# Nanobody replacements against an LprI domain protein

The target was the lysozyme inhibitor LprI N-terminal domain-containing protein from the Rhizobium/Agrobacterium group.

Target sequence: MTSKLAAILLSGTLATTLLAPNLATPAAAASFDCERTDLAPDEKVICDTRVLNDADVKMVTTFDILTSLLAMGNRDKLREEQSAWLKKRQACGGDAACLTGAYEERMKQLNEAYEGLSRPL

Starting nanobody, numbered sequentially: DVQLVESGGGVVQPGGSLRLSCVASGYIFIPFLVGWYRQAPGKEREKVAHIDVFDKTNYADSAKGRFTISRDESKNTVYLQMNSLRPEDTAAYYCRALYGVKLTEYWGQGTLVTVSS

Structure prediction before any mutation:
């Protein structure tokens, strides 16, 4: 089999980065960098707990989509609510149950903003 | 890019059940909206059901009470449980999803469902 692998291997170069295996752990938390050395107690637990990491990515992705859909005044309110919510999350410290509840609460808040839209998708 | 692959179609008798699966692969983490559409021969494609990022569901009138949409985020998979199937449910069933801040639309290749005695 002397097939021309050059074209296929160029697409395969995306898989050849064995030199950076921790790149296979992409964006462990979408809202902050889990590789920082100065992580707060809540951030450490979120980075180390797969369920909380997934909750953070889901929340941030949803927040970003909603800010792109909302009109200016509602968008500013959603950002202010995000900032207030982050203070509540930080107050959980390393308590995983508290953190889980915080993400559930934020998703409910985001849903309320979404239900304010009259836009069929 | 995101790819959607449907499976679970087949031939069943009226009153039977099927469970369709739509598996997503790619860089996009979660869809904002994902659902099922169907197209019978000679007809326009129509919505069957969808589920949003908040787990809220929406069903076409023809599906209510018989079909259930659900999701397993850990497997990037959306299901359509179809019960009490009728000959008029015969169609190609397609998965549709909206991803990213631009709400980019993706479709699967479809899976065939045939309900006949």
């Amino acid at each position: 089999m002397t097939s021309k692998l050059a074209a296929i291997l160029l697409s395969g170069t995306l898989a050849t980065t064995l030199l950076a295996p921790n790149l296979a752990t992409p964006a462990a938390a979408a809202s902050f960098d889990c590789e920082r050395t100065d992580l707060a107690p809540d951030e450490k637990v979120i980075c180390d707990t797969r369920v909380l990491n997934d909750a953070d990515v889901k929340m941030v992705t949803t927040f970003d989509i909603l800010t792109s859909l909302l009109a200016m005044g509602n968008r500013d309110k959603l950002r202010e609510e995000q900032s207030a919510w982050l203070k509540k999350r930080q107050a959980c410290g390393g308590d995983a149950a508290c953190l889980t509840g915080a993400y559930e609460e934020r998703m409910k808040q985001l849903n309320e903003a979404y239900e304010g839209l009259s836009r069929p998708l | 890019d995101v790819q959607l692959v449907e499976s679970g179609g087949g031939v069943v008798q009226p009153g039977g059940s099927l469970r369709l699966s739509c598996v997503a692969s790619g860089y996009i983490f979660i869809p904002f909206l994902v659902g099922w559409y169907r197209q019978a021969p000679g007809k326009e494609r129509e919505k069957v059901a969808h589920i949003d990022v908040f787990d809220k569901t929406n069903y076409a009138d023809s599906a209510k009470g018989r079909f259930t949409i659900s999701r397993d985020e850990s497997k990037n998979t959306v299901y359509l449980q179809m019960n009490s199937l009728r000959p008029e449910d015969t169609a190609a069933y397609y998965c549709r999803a909206l991803y990213g801040v631009k709400l980019t639309e993706y479709w699967g290749q479809g899976t065939l469902v045939t309900v006949s005695s």

All structures and binding outcomes here were computed, and none was checked by experiment.

## I to F at position 30

Under this CDR1 replacement, the predicted interface became stronger. I30 had rested against target K58, while F30 also reached D54 and V57, taking the latter over from binder F29. The broader ring probably covered this helical surface better. This candidate became the reference, the design to beat.

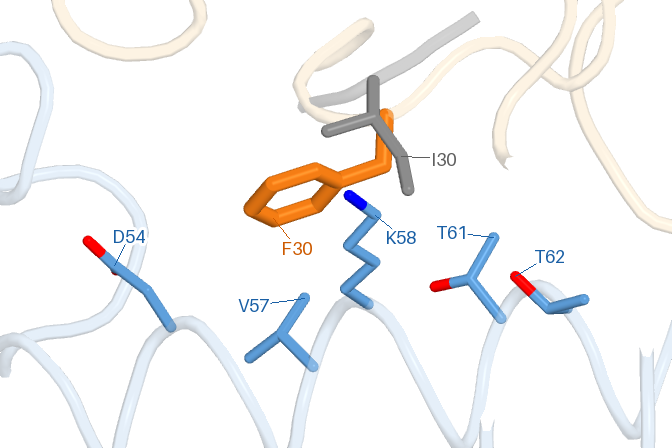
I to F at position 30 beside target D54, V57 and K58, with the old side chain gray, the new one orange and target residues blue. Here and below, any dashes link polar atoms that lie close in one sampled model; a bond that most other predictions lack is treated as absent in the text.

## D to N at position 52, V to I at position 53

The predicted effect of this CDR2 pair was favorable. N52 shed a negative charge and, like the aspartate, only grazed target Y114. The longer I53 kept target K58 and added T62, although binder K56 lost its hydrogen bond to target N111 and salt bridge to E115. Neither replacement could be credited alone, and both entered the reference.

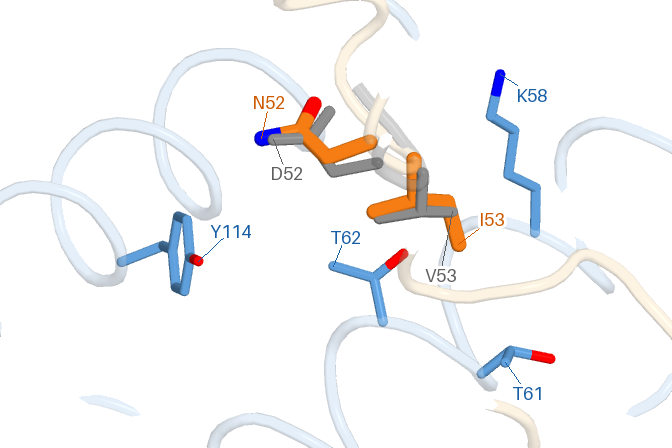
The replacements at positions 52 and 53 with target K58, T61, T62 and Y114.

## F to I at position 29, F to V at position 30

This candidate was predicted to bind worse. In CDR1, I29 gave up faint contacts with target V57 and T61, and V30 held K58 but lost D54 and V57. The smaller side chains plausibly left that patch uncovered, and the reference stood.

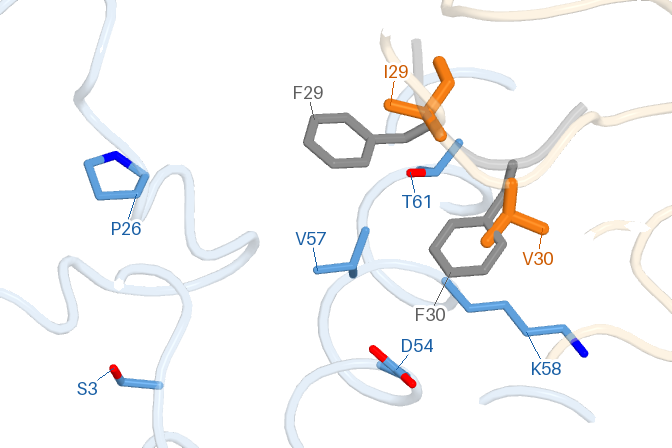
The replacements at positions 29 and 30 near target D54, V57, K58 and T61.

## F to I at position 30

With isoleucine restored, predicted affinity decreased. Position 30 again touched target K58 without D54 or V57, and a new salt bridge from binder D55 to target K58 did not compensate. This lone reversal supported the value of the ring, so F30 stayed.

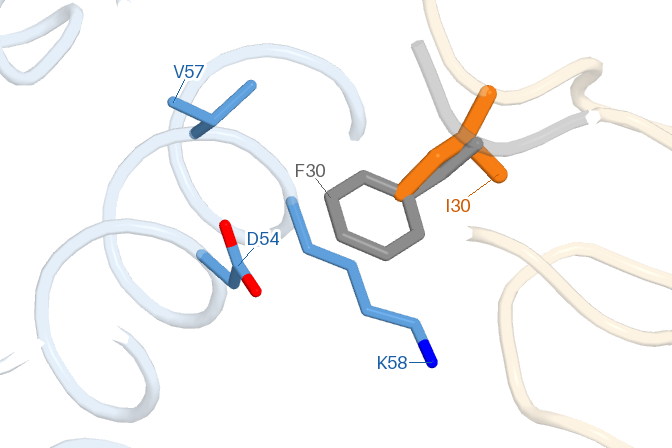
F to I at position 30 beside target D54, V57 and K58.

## F to Y at position 30, I to L at position 53

Modelled binding after these replacements deteriorated sharply. Y30 kept target V57 and K58 and hydrogen-bonded to the D54 backbone. L53 kept target T62 but traded packing against K58 for a backbone hydrogen bond, while binder L103 left target I65. The new bonds apparently did not repay the lost packing, and both replacements were dropped.

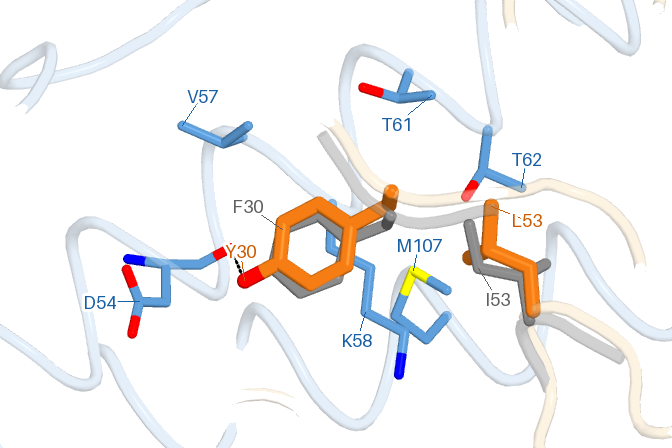
The replacements at positions 30 and 53 among target D54, V57, K58, T61, T62 and M107.

## F to Y at position 30, L to K at position 103

Under this pair, the computed interface became much weaker. Y30 retained only target K58, and K103 in CDR3 lost the leucine's contact with target I65, a poor partner for a charge. The binder also shifted, pulling its F32 off target Y114 and its F54 off M107. The reference was kept.

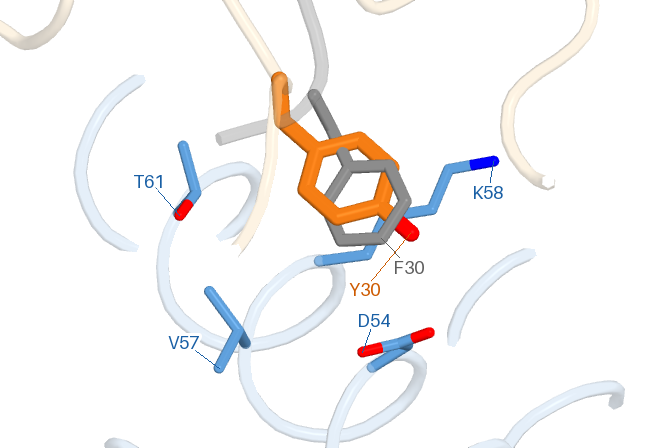
F to Y at position 30 with target D54, V57, K58 and T61.

## F to D at position 30, F to N at position 54

The predicted effect was strongly unfavorable. No reliable bound arrangement emerged, so new contacts could not be read. Binder F54 in CDR2 had nestled among target T62, M107, L110, N111 and Y114, a largely nonpolar site that probably suited asparagine poorly. The F30 ring had gone too, so the cause was unresolved. Neither replacement was kept.

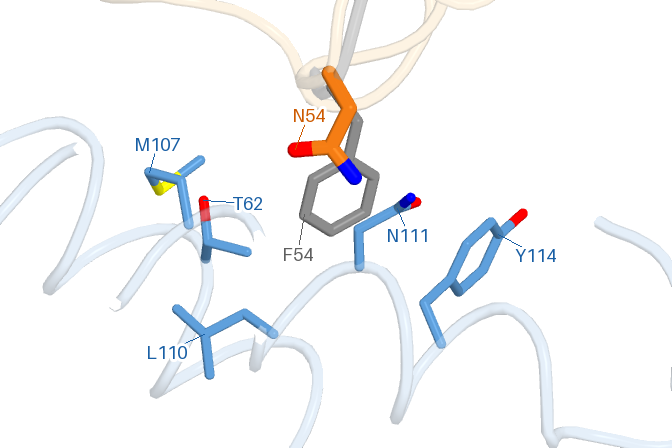
F to N at position 54, laid onto the earlier pose, with target T62, M107, L110, N111 and Y114.

## Y to N at position 27, F to L at position 30

This candidate probably bound worse, going by the prediction. Position 27 in CDR1 had no lasting target contact either way. L30 kept target K58 but lost D54 and V57, suggesting that hydrophobicity alone did not substitute for the ring's reach. The reference stood.

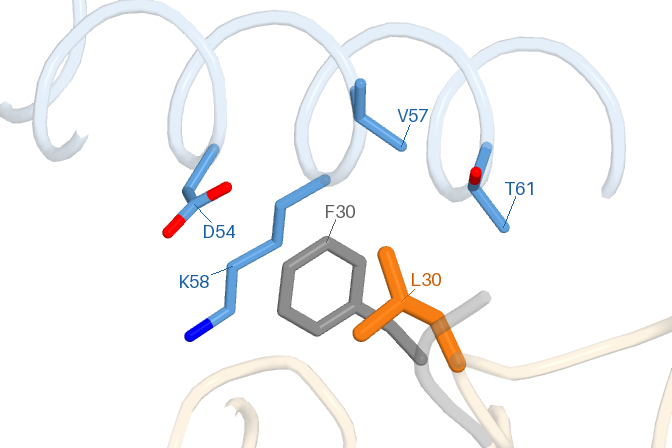
F to L at position 30 beside target D54, V57, K58 and T61.

## F to Q at position 29, F to L at position 54

With these replacements, expected affinity increased. Q29 gave up only glancing contacts. L54 kept target T62, M107, L110 and N111, exchanged Y114 for K58, and made a backbone hydrogen bond to N111. Binder N52 now hydrogen-bonded to target N111 and lay against Y114, and framework R71 no longer sat near the similarly charged target K58. Leucine may have let CDR2 settle better, though it was not tested alone. This became the reference.

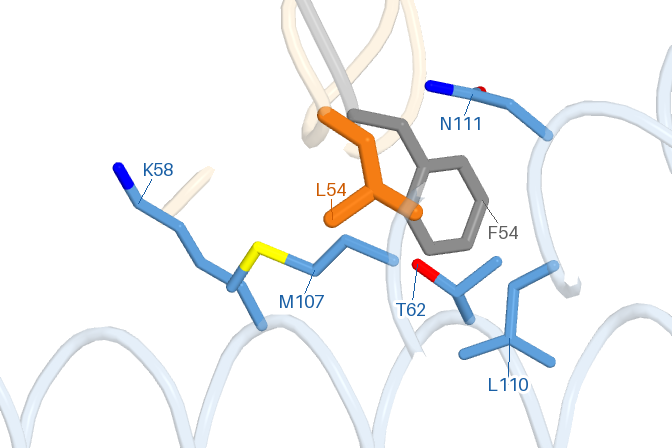
F to L at position 54, with the old binder laid onto the new pose, among target K58, T62, M107, L110 and N111.

## N to L at position 52, V to I at position 101

Predicted binding remained comparable. L52 kept target Y114 but could not hydrogen-bond to N111. In CDR3, I101 pressed against target D64 and I65, which valine had only brushed. Gain and loss may have cancelled, and the reference was unchanged.

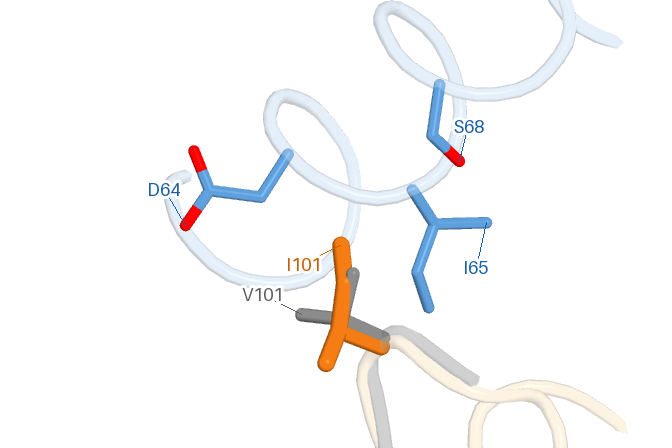
V to I at position 101 with target D64, I65 and S68.

## F to M at position 32, L to W at position 103

Under this pair, the modelled interface weakened greatly. M32 in CDR1 kept target I65 and L121 but lost T62 and Y114. The bulky W103 left target I65 and L69 for L121. Both were hydrophobic, so shape was the likelier problem. Neither was kept.

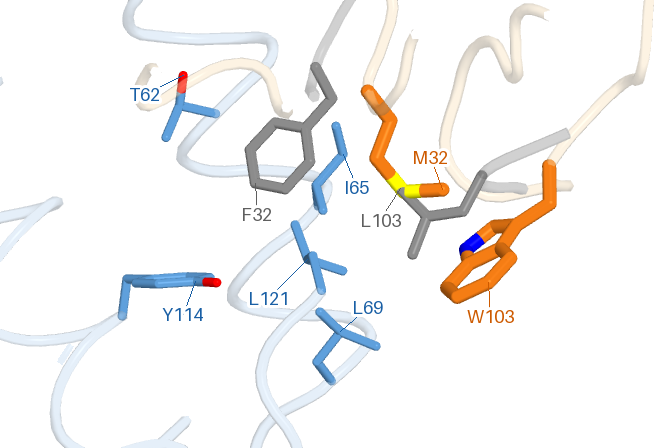
The replacements at positions 32 and 103 with target T62, I65, L69, Y114 and L121.

## F to D at position 30, V to F at position 101

The predicted effect was essentially null. D30 lost target D54 and V57 and merely skimmed K58, while F101 gained firm contact with target D64 and S68. The new ring may have offset the missing one, or F30 may have mattered less by now. The reference stayed.

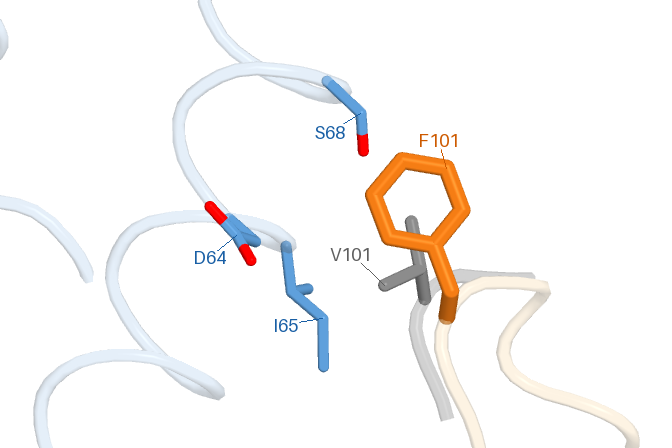
V to F at position 101 beside target D64, I65 and S68.

## F to L at position 30, L to S at position 98

This candidate was expected to bind far worse. L30 kept only a trace of contact with target K58, and S98 in CDR3 lost a slight touch on target L121. Binder L54 also lost target L110 and its backbone bond to N111, hinting at a wider disturbance. Both replacements were discarded.

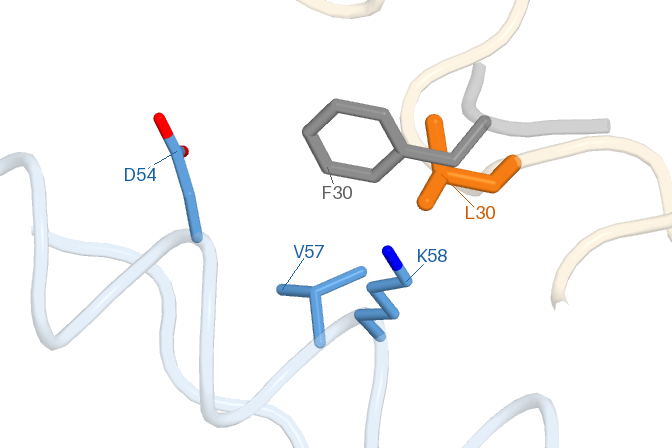
F to L at position 30 with target D54, V57 and K58.

## N to D at position 52

With aspartate back, computed affinity fell steeply, and no dependable pose remained. N52 had hydrogen-bonded to target N111 and lain against Y114. Since leucine had been tolerated alongside I101, burying a charge seemed a likelier cause than losing that bond. N52 stayed.

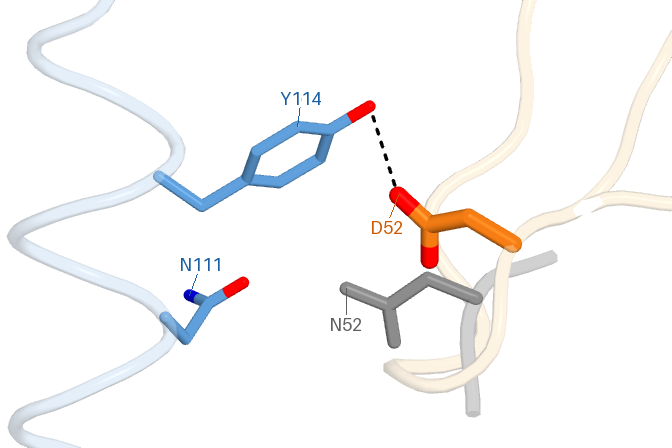
N to D at position 52 beside target N111 and Y114.

## R to L at position 96

Predicted binding after this CDR3 replacement deteriorated badly. R96 had only grazed target L121, and L96 made no lasting contact, too small a difference to explain the result. Binder F32 lost target T62 and binder L54 its backbone bond to N111, so the arginine may have supported the loops. It was retained.

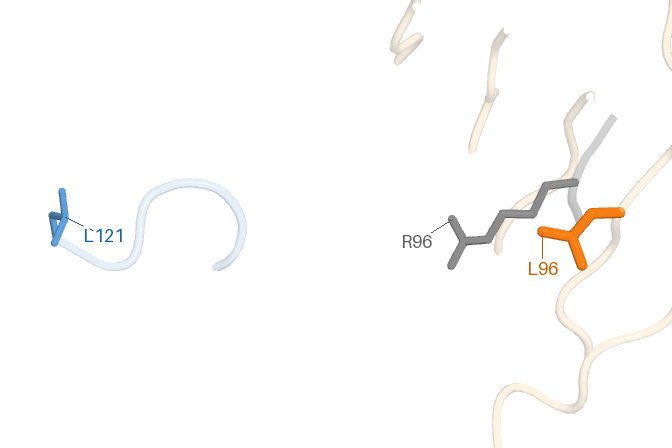
R to L at position 96 near target L121.

## L to D at position 54

Under this replacement, the predicted interface became far weaker, with no trustworthy pose. Leucine had filled the site around target T62, M107 and L110, where a carboxylate would probably lose its water without adequate compensation. L54 was kept.

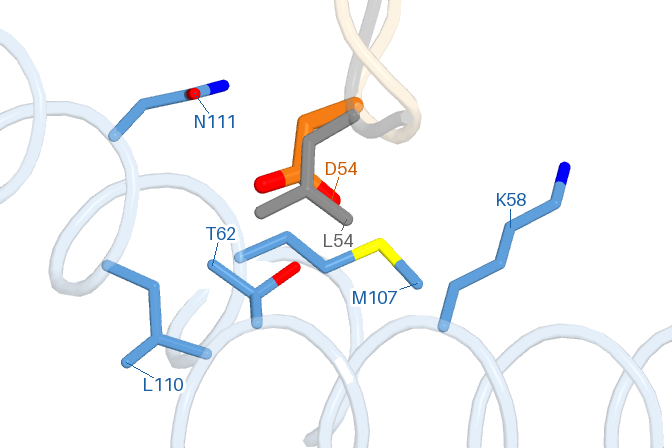
L to D at position 54, laid onto the earlier pose, with target K58, T62, M107, L110 and N111.

## What the predictions favored

The best design carried Q29, F30, N52, I53 and L54, and was predicted to bind far better than the start.

Final sequence: DVQLVESGGGVVQPGGSLRLSCVASGYIQFPFLVGWYRQAPGKEREKVAHINILDKTNYADSAKGRFTISRDESKNTVYLQMNSLRPEDTAAYYCRALYGVKLTEYWGQGTLVTVSS

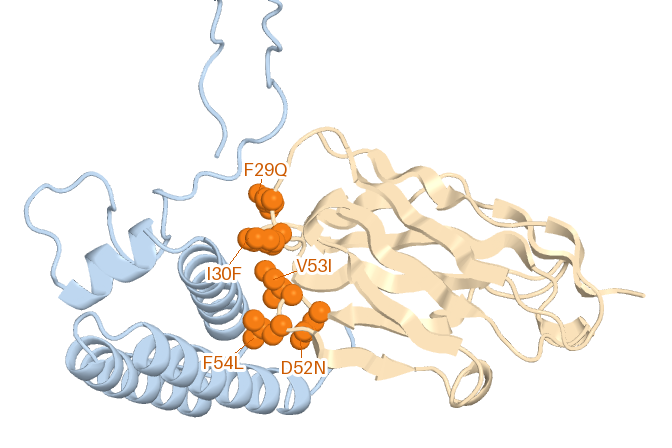
The final complex, with the target pale blue, the binder pale orange and side chains differing from the start as orange spheres.

The predictions favored a hydrophobic side chain at binder position 54 against target M107 and L110, with leucine in the best design, and a neutral residue at 52 beside target N111 and Y114. Phenylalanine suited position 30 over target D54, V57 and K58, although a candidate with D30 and F101 held level.

Binder F32 bridged target T62, I65, Y114 and L121, binder I53 met target K58 and T61, and binder L103 covered target I65 and L69. Binder K56 and E73 formed salt bridges with target E115 and K58, respectively.

The clearest things to avoid were aspartate at binder position 52 or 54 and leucine in place of R96. Tyrosine at 30, methionine at 32, and lysine or tryptophan at 103 also looked unfavorable, but were only tried in pairs.